The target was the flagellar protein FliT from Burkholderiaceae, whose residues carry no prefix below.

Target sequence: MSHESLSRAYELTQAMNAAATEGDWLYAAELADKRSPLLMSLTADQTPDALATIRAILDIDAEIERIAQRGRDALMSDMHASMRRVEAVSFYQATGQL

Starting antibody Fv, with heavy (H:) and light (L:) chains each numbered sequentially: VH: QVQLQESGPGLVKPSETLSLTCTVSGFSVSSSYLHWVRQAPGKGLEWLGVIMTDGSTDYNTPFTSRLTISVDTSKNQFSLKLSSVTAADTAVYYCARLKLSEPDHWGQGTLVTVSS VL: EIVLTQSPDFQSVTPKEKVTITCRASQSVVNLLHWYQQKPDQSPKLLIKHASELESGIPSRFSGSGSGTDFTLTINSLEAEDAATYYCQQRLDRPYTFGQGTKLEIK

In silico complex, binder last:
Amino acid sequence: MSHESLSRAYELTQAMNAAATEGDWLYAAELADKRSPLLMSLTADQTPDALATIRAILDIDAEIERIAQRGRDALMSDMHASMRRVEAVSFYQATGQL
Amino acid sequence: QVQLQESGPGLVKPSETLSLTCTVSGFSVSSSYLHWVRQAPGKGLEWLGVIMTDGSTDYNTPFTSRLTISVDTSKNQFSLKLSSVTAADTAVYYCARLKLSEPDHWGQGTLVTVSS
Amino acid sequence: EIVLTQSPDFQSVTPKEKVTITCRASQSVVNLLHWYQQKPDQSPKLLIKHASELESGIPSRFSGSGSGTDFTLTINSLEAEDAATYYCQQRLDRPYTFGQGTKLEIK
Repeated sequence: MSHESLSRAYELTQAMNAAATEGDWLYAAELADKRSPLLMSLTADQTPDALATIRAILDIDAEIERIAQRGRDALMSDMHASMRRVEAVSFYQATGQL
Repeated sequence: QVQLQESGPGLVKPSETLSLTCTVSGFSVSSSYLHWVRQAPGKGLEWLGVIMTDGSTDYNTPFTSRLTISVDTSKNQFSLKLSSVTAADTAVYYCARLKLSEPDHWGQGTLVTVSS
Repeated sequence: EIVLTQSPDFQSVTPKEKVTITCRASQSVVNLLHWYQQKPDQSPKLLIKHASELESGIPSRFSGSGSGTDFTLTINSLEAEDAATYYCQQRLDRPYTFGQGTKLEIK
């Protein structure tokens, strides 16, 4: 029976989104691990209500991915700025300008 | 040892700007989401807003036009500015780190009184 | 915004008795409902997170239950030091909100 499994998976998905909006990625990953077997238990035959719930889960997962991407982009930009500062210092030392 | 400590003037005149600083130790202000919460005397707790690790902010609706939360990474501090204050802004102000995967960390709170 | 309504607002209780405090949310908060204890002139102290998870260092006489919209904090054998104001908080959606508080006093 997938109804209770799907309802629980949806609840975990909502909690994953709350964790993501707080930047708590370790907790979001723990919740995803709990959700995974529930999603794996779903069969191909689903009622219209179940399909709507699955769609809501997918929409929330897409939002979680957008949040994660923004965090990755911010980190990469900061790393690039730091690396450019290190490279500039090394260049100046190698050319004798520092 | 994670610690947060509020500081700032305890008295602010109406219509002026309330300004507080939270000094953080045991972690970097740039590594955690950081919150401000207040409590008017004899009243309940009110969440004011959060500053996130990318510098973006999210404020409780009544405060969106008056509240600014910012960070100073060089001092490991974050701050609150609340403009155009009235007596209704008299409260104990708390800074906090509120992660779901960890215990809460709160400052001890500082009373700010708005009075002429 | 999600409104949390606690009951009762105030209760005078005898030590060793069981105390039940309720929190009702205006919409489902799943299990993202937390309980705080606040004593006079102190910052709030987290007791229970995620509806039922007891924080480290909190006495086992405290427990929480519920999900969705209806939640309960229980103190199974009240101690004198439990005199405080108790708040529920939701962290499902911003703005995060607190209940209005329940003040417990010891008779």

Every structure and binding outcome described here was a computed prediction, with no experimental measurement behind it.

## Step 1: L:R94F

L:R94F was predicted to bind more loosely than the starting design, which remained the running best. In CDR-L3, L:R94 had formed a salt bridge with target E22, rested against T21 and hydrogen-bonded to the T21 backbone. With phenylalanine there, the binder could not be placed on the target with confidence. A phenyl ring offers neither charge nor a hydrogen-bond donor, so losing the polar contacts was a plausible cause, though no reliable structure was available to show it.

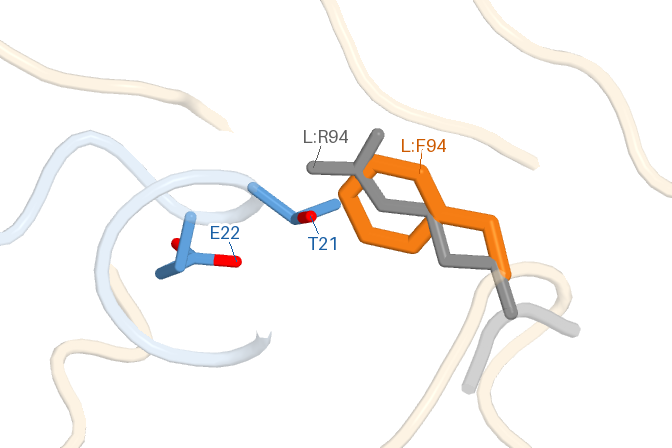
L:R94F beside target T21 and E22, with the old side chain in gray, the new one in orange and target residues in blue. Dashes in these pictures mark polar contacts in a single prediction; a bond that most other predictions lack is treated as absent in the text.

## Step 2: H:K99R

Relative to the running best, H:K99R made a roughly equivalent binder in the prediction, and it was not carried forward. The CDR-H3 lysine had lain against target D24. Arginine only grazed E22, G23 and D24, while its neighbour H:L100 picked up a contact with E22. Both side chains are long and positive, which may explain why either was acceptable beside this acidic stretch.

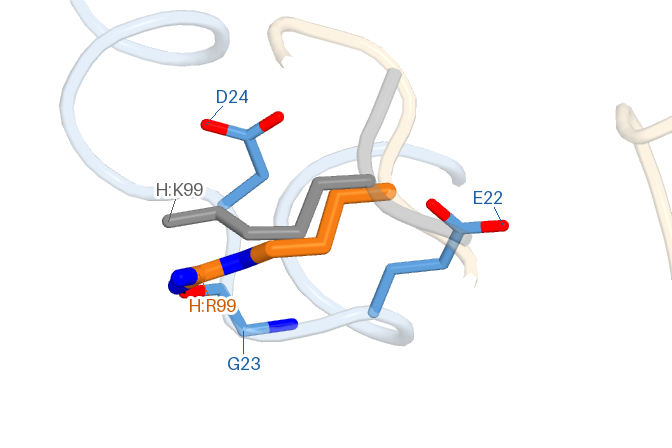
H:K99R with target E22, G23 and D24.

## Step 3: H:Y33H

Modelled binding moved upward after H:Y33H, and this variant became the running best. The CDR-H1 tyrosine had packed against target T21, E22 and G23, where a helix gives way to a loop. Histidine kept the contact with E22 and added a hydrogen bond to the T21 backbone. Carbonyls at the end of a helix often lack partners within it, and the smaller ring probably placed a nitrogen within reach of one.

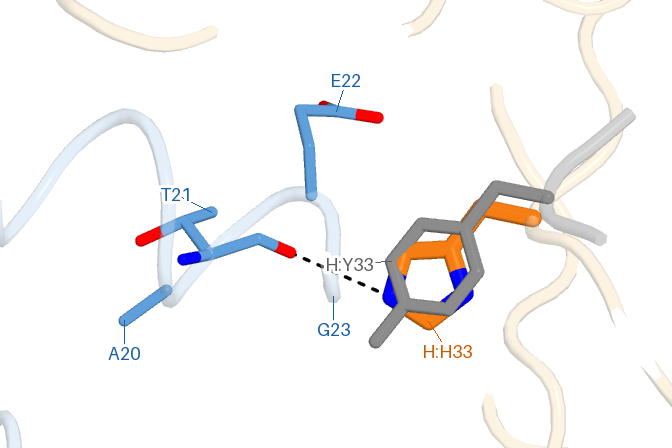
H:Y33H with target A20, T21, E22 and G23.

## Step 4: H:K99Y

H:K99Y was computed to bind less tightly than the running best and was set aside. In the design carrying H:Y33H, H:K99 only brushed target D24. Tyrosine made similarly faint contact with E22 and D24, and H:H33 gained a hydrogen bond to the E22 backbone. These contacts did not explain the decline. One possibility was the lost positive charge, which can attract acidic residues without touching them closely.

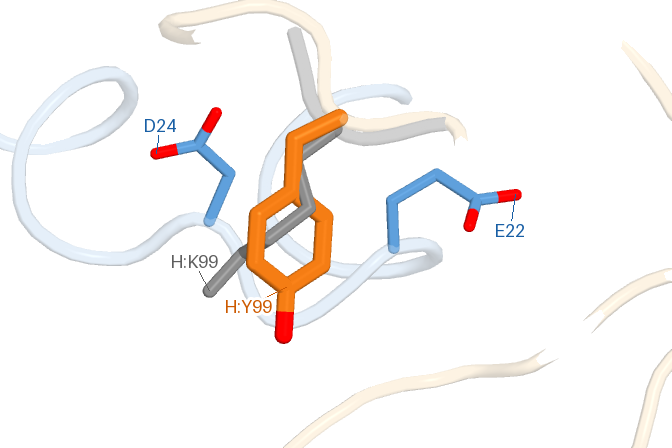
H:K99Y with target E22 and D24.

## Step 5: H:L100I + L:R94H

Together, H:L100I + L:R94H made a much poorer predicted binder than the running best, and neither was kept. In CDR-H3, H:L100 had packed against target A18, A19 and Y27, with its backbone hydrogen-bonded to D24. Isoleucine preserved all of this except the A18 contact. L:H94 gave up arginine's hold on T21 and its salt bridge, barely reaching E22. The light-chain mutation looked the more disruptive, but the paired change could not establish how much each contributed.

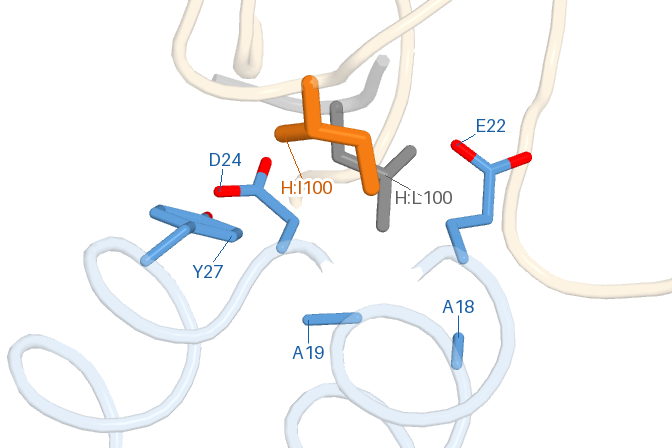
H:L100I with target A18, A19, E22, D24 and Y27.

## Step 6: H:K99S

Predicted binding moved downward after H:K99S, so lysine stayed. Serine formed a hydrogen bond to target D24, which lysine had only skimmed, yet the new bond did not bring a better result. Across the variants at this position, arginine held level while uncharged tyrosine and serine both fell behind. That pattern suggested that positive charge near E22 and D24 mattered more than close contact.

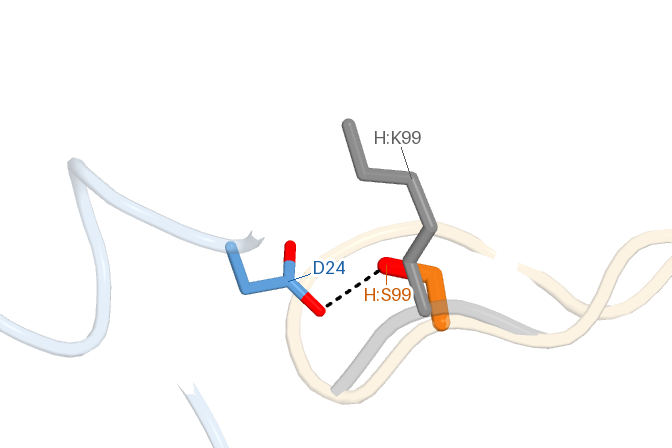
H:K99S with target D24.

## Step 7: H:L100R

H:L100R was expected to bind far more loosely than the running best and was dropped. Arginine retained the backbone hydrogen bond to target D24 and the contact with Y27, but lost leucine's packing against A18 and A19. The effect spread, as H:S101 stopped packing against Y27 and L:R94 against T21. A long, charged side chain probably fitted poorly in the space beside the helix, even with acidic residues nearby.

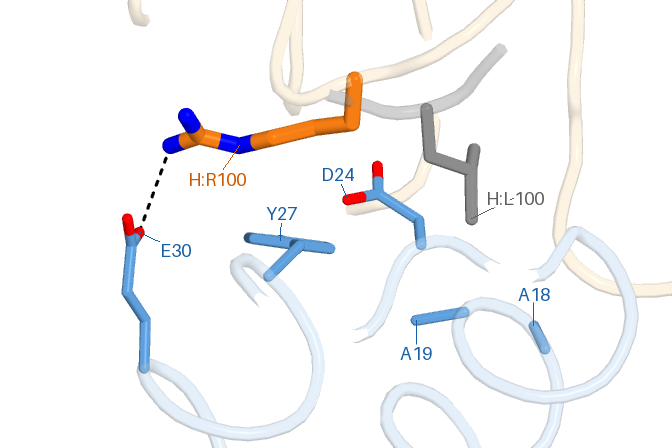
H:L100R with target A18, A19, D24, Y27 and E30.

## Step 8: H:H35Y + L:R94Y

Compared with the running best, H:H35Y + L:R94Y gave a far weaker modelled binder, and the pair was discarded. Both original residues had engaged target E22, H:H35 of CDR-H1 through a hydrogen bond and L:R94 through its salt bridge. Afterwards H:Y35 scarcely reached E22, L:Y94 kept only packing against T21, and the binder shifted on the target. Depriving the E22 carboxylate of its partners was a likely cause, although this step did not separate the mutations.

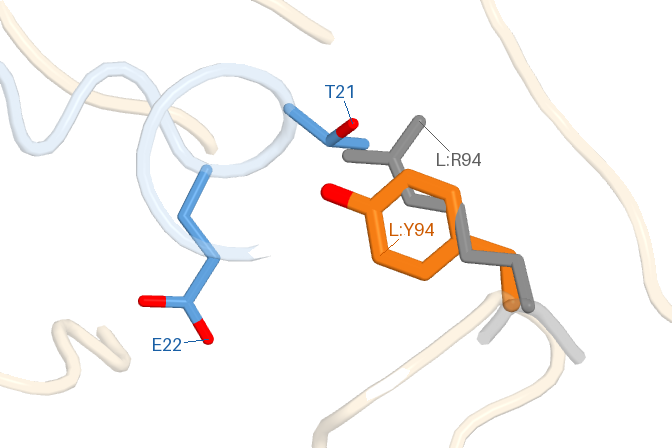
L:R94Y with target T21 and E22, the old binder laid onto the new pose.

## Step 9: L:L32I

Computed binding fell after L:L32I, leaving the running best unchanged. The CDR-L1 leucine had sat against target A15, whereas isoleucine made only glancing contact. Elsewhere, H:H33 gained a hydrogen bond to the G23 backbone, which did not make up the difference. Isoleucine branches closer to the backbone than leucine, so it may have put less bulk within reach of the small alanine.

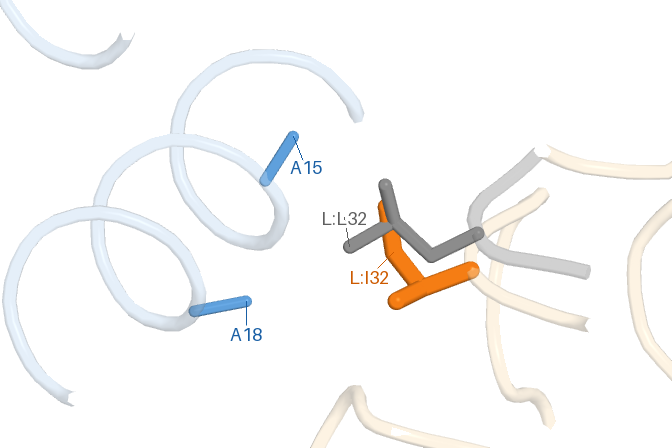
L:L32I with target A15 and A18.

## Step 10: L:R94Y

On its own, L:R94Y was predicted to bind much more loosely than the running best, and arginine was retained. As with phenylalanine in step 1, no dependable arrangement of the complex emerged. Tyrosine can pack and donate a hydrogen bond, as arginine had at target T21, but it cannot form a salt bridge with E22. This design therefore seemed to rely on the charge of L:R94.

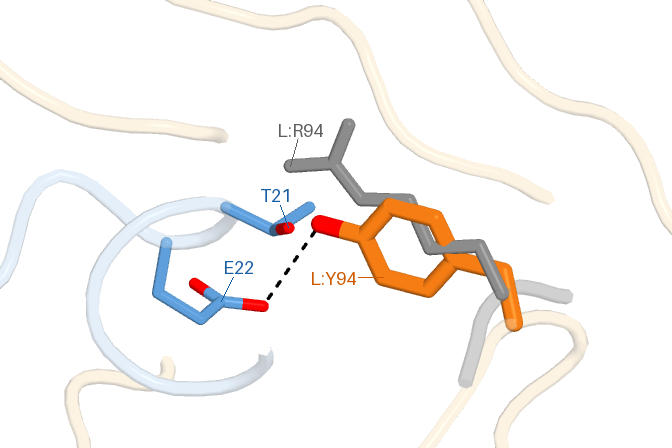
L:R94Y with target T21 and E22.

## Step 11: H:S32H + H:L100S

H:S32H + H:L100S made a better predicted binder, and both mutations entered the running best. Position H:32, in CDR-H1, had no lasting target contact before or after. H:S100 gave up leucine's packing against target A18, A19 and Y27, kept the backbone hydrogen bond to D24, and bonded to E22 through both backbone and side chain.

The surroundings reorganized too. L:R91 gained a salt bridge with E22, while L:R94 lost its own, H:H35 lost its hydrogen bond to E22, and H:S101 no longer packed against Y27. A small polar residue at H:100 plausibly let E22 settle among new partners, but neither mutation was tested alone, so the gain belonged to the pair.

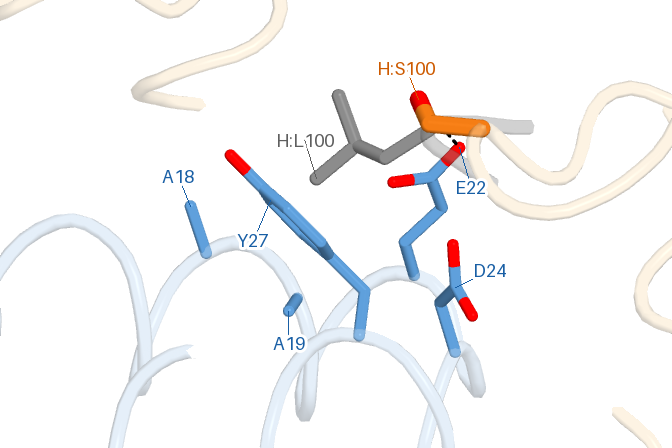
H:L100S with target A18, A19, E22, D24 and Y27.

## Step 12: L:R91D

Modelled binding dropped sharply after L:R91D, which was not kept. This CDR-L3 arginine had supplied the salt bridge to target E22, and with aspartate the complex had no reliable predicted geometry. The mutation both shortened the side chain and reversed its charge, probably replacing attraction to E22 with repulsion.

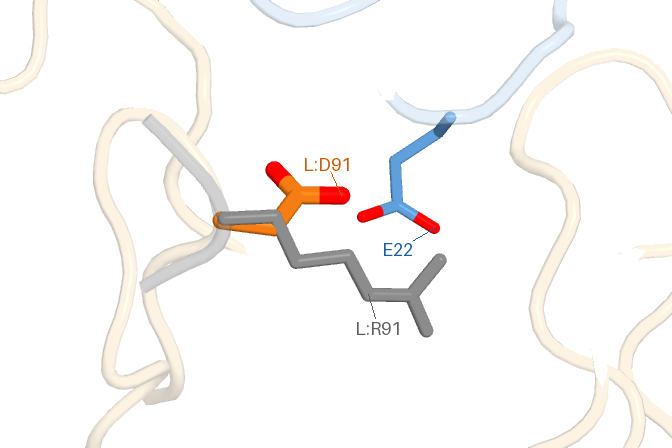
L:R91D with target E22.

## Step 13: L:N31F

L:N31F was predicted to bind more tightly than the running best and took its place. The CDR-L1 asparagine had made only marginal contact with target Y27. Phenylalanine instead lay against L12 and A15 on the target helix. Covering these nonpolar side chains with an aromatic ring likely extended the hydrophobic patch to which L:L32 already contributed.

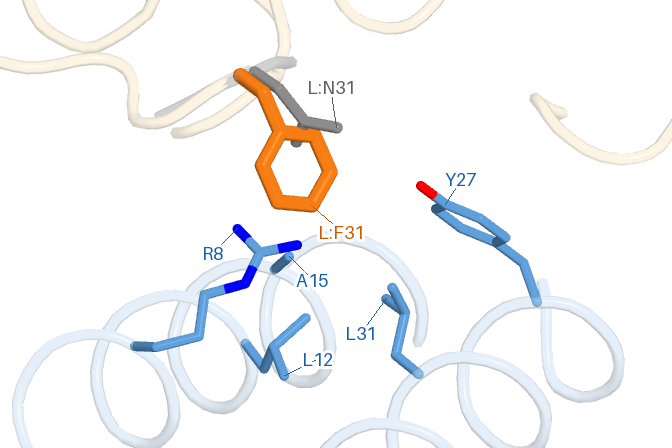
L:N31F with target R8, L12, A15, Y27 and L31.

## Step 14: H:D54G

Relative to the running best, H:D54G made a poorer binder in the computation, so aspartate stayed. From CDR-H2, H:D54 had formed a salt bridge with target R70, whereas glycine made no persistent contact. Loss of that charge pair was the simplest explanation, though glycine may also have made the loop more flexible.

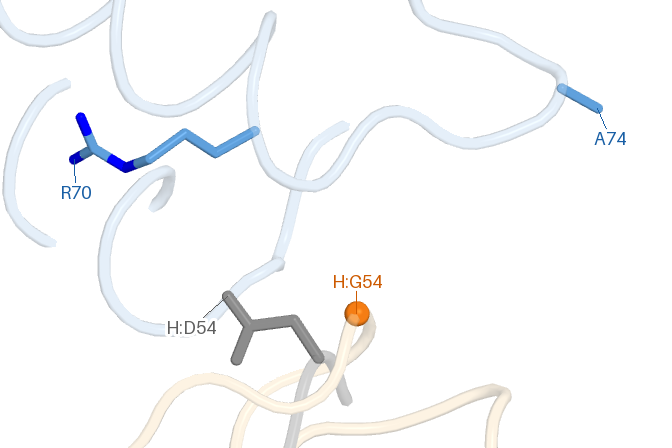
H:D54G with target R70 and A74.

## Step 15: L:R94Y

Predicted binding moved neither clearly up nor down after L:R94Y, and the running best kept its arginine. Tyrosine reproduced both the packing against target T21 and the hydrogen bond to its backbone, although L:L92 lost its packing against Q14.

The same mutation had been very costly in step 10, when L:R94 held the salt bridge to E22. That role had since passed to L:R91, which probably left position L:94 with only the tasks a tyrosine could perform.

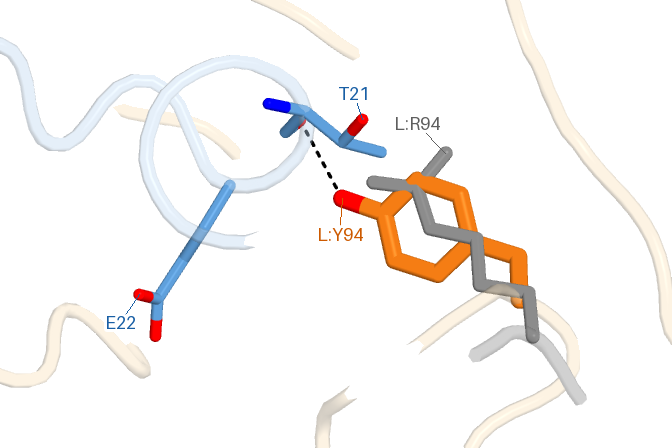
L:R94Y with target T21 and E22.

## The resulting design

The best design in the series carried H:S32H + H:Y33H + H:L100S + L:N31F. It ranked far above the start in predicted binding, and its interface was modelled with confidence.

Final sequence: VH: QVQLQESGPGLVKPSETLSLTCTVSGFSVSSHHLHWVRQAPGKGLEWLGVIMTDGSTDYNTPFTSRLTISVDTSKNQFSLKLSSVTAADTAVYYCARLKSSEPDHWGQGTLVTVSS VL: EIVLTQSPDFQSVTPKEKVTITCRASQSVVFLLHWYQQKPDQSPKLLIKHASELESGIPSRFSGSGSGTDFTLTINSLEAEDAATYYCQQRLDRPYTFGQGTKLEIK

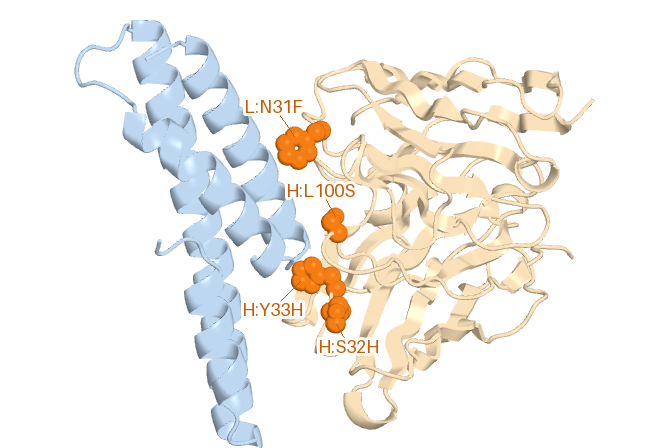
The whole final complex, with the target in pale blue, the binder in pale orange and side chains that differ from the start as orange spheres.

## What FliT wanted from a binder

The predictions favored a polar network around target T21 to D24, centred on E22. In the best design, L:R91 supplied the salt bridge to E22, the small H:S100 hydrogen-bonded to E22 and D24, and H:S101 bonded to D24. Histidine was preferred to tyrosine at H:33, where it reached the T21 backbone, and H:99 did best with lysine or arginine. Position L:94 accepted tyrosine only in the design where L:R91 paired with E22.

Along the helix, the predictions favored nonpolar packing, with phenylalanine at L:31 over target L12 and A15, and leucine rather than isoleucine at L:32. An acidic side chain at H:54 suited target R70. Further contacts, never varied, came from L:V30 on E11 and Q14, L:L92 on Q14, and L:H50 on Y27.

The changes to avoid, by these predictions, were those that left E22 without a positive partner, put an acid at L:91, placed arginine at H:100, or removed the charge at H:99 or H:54.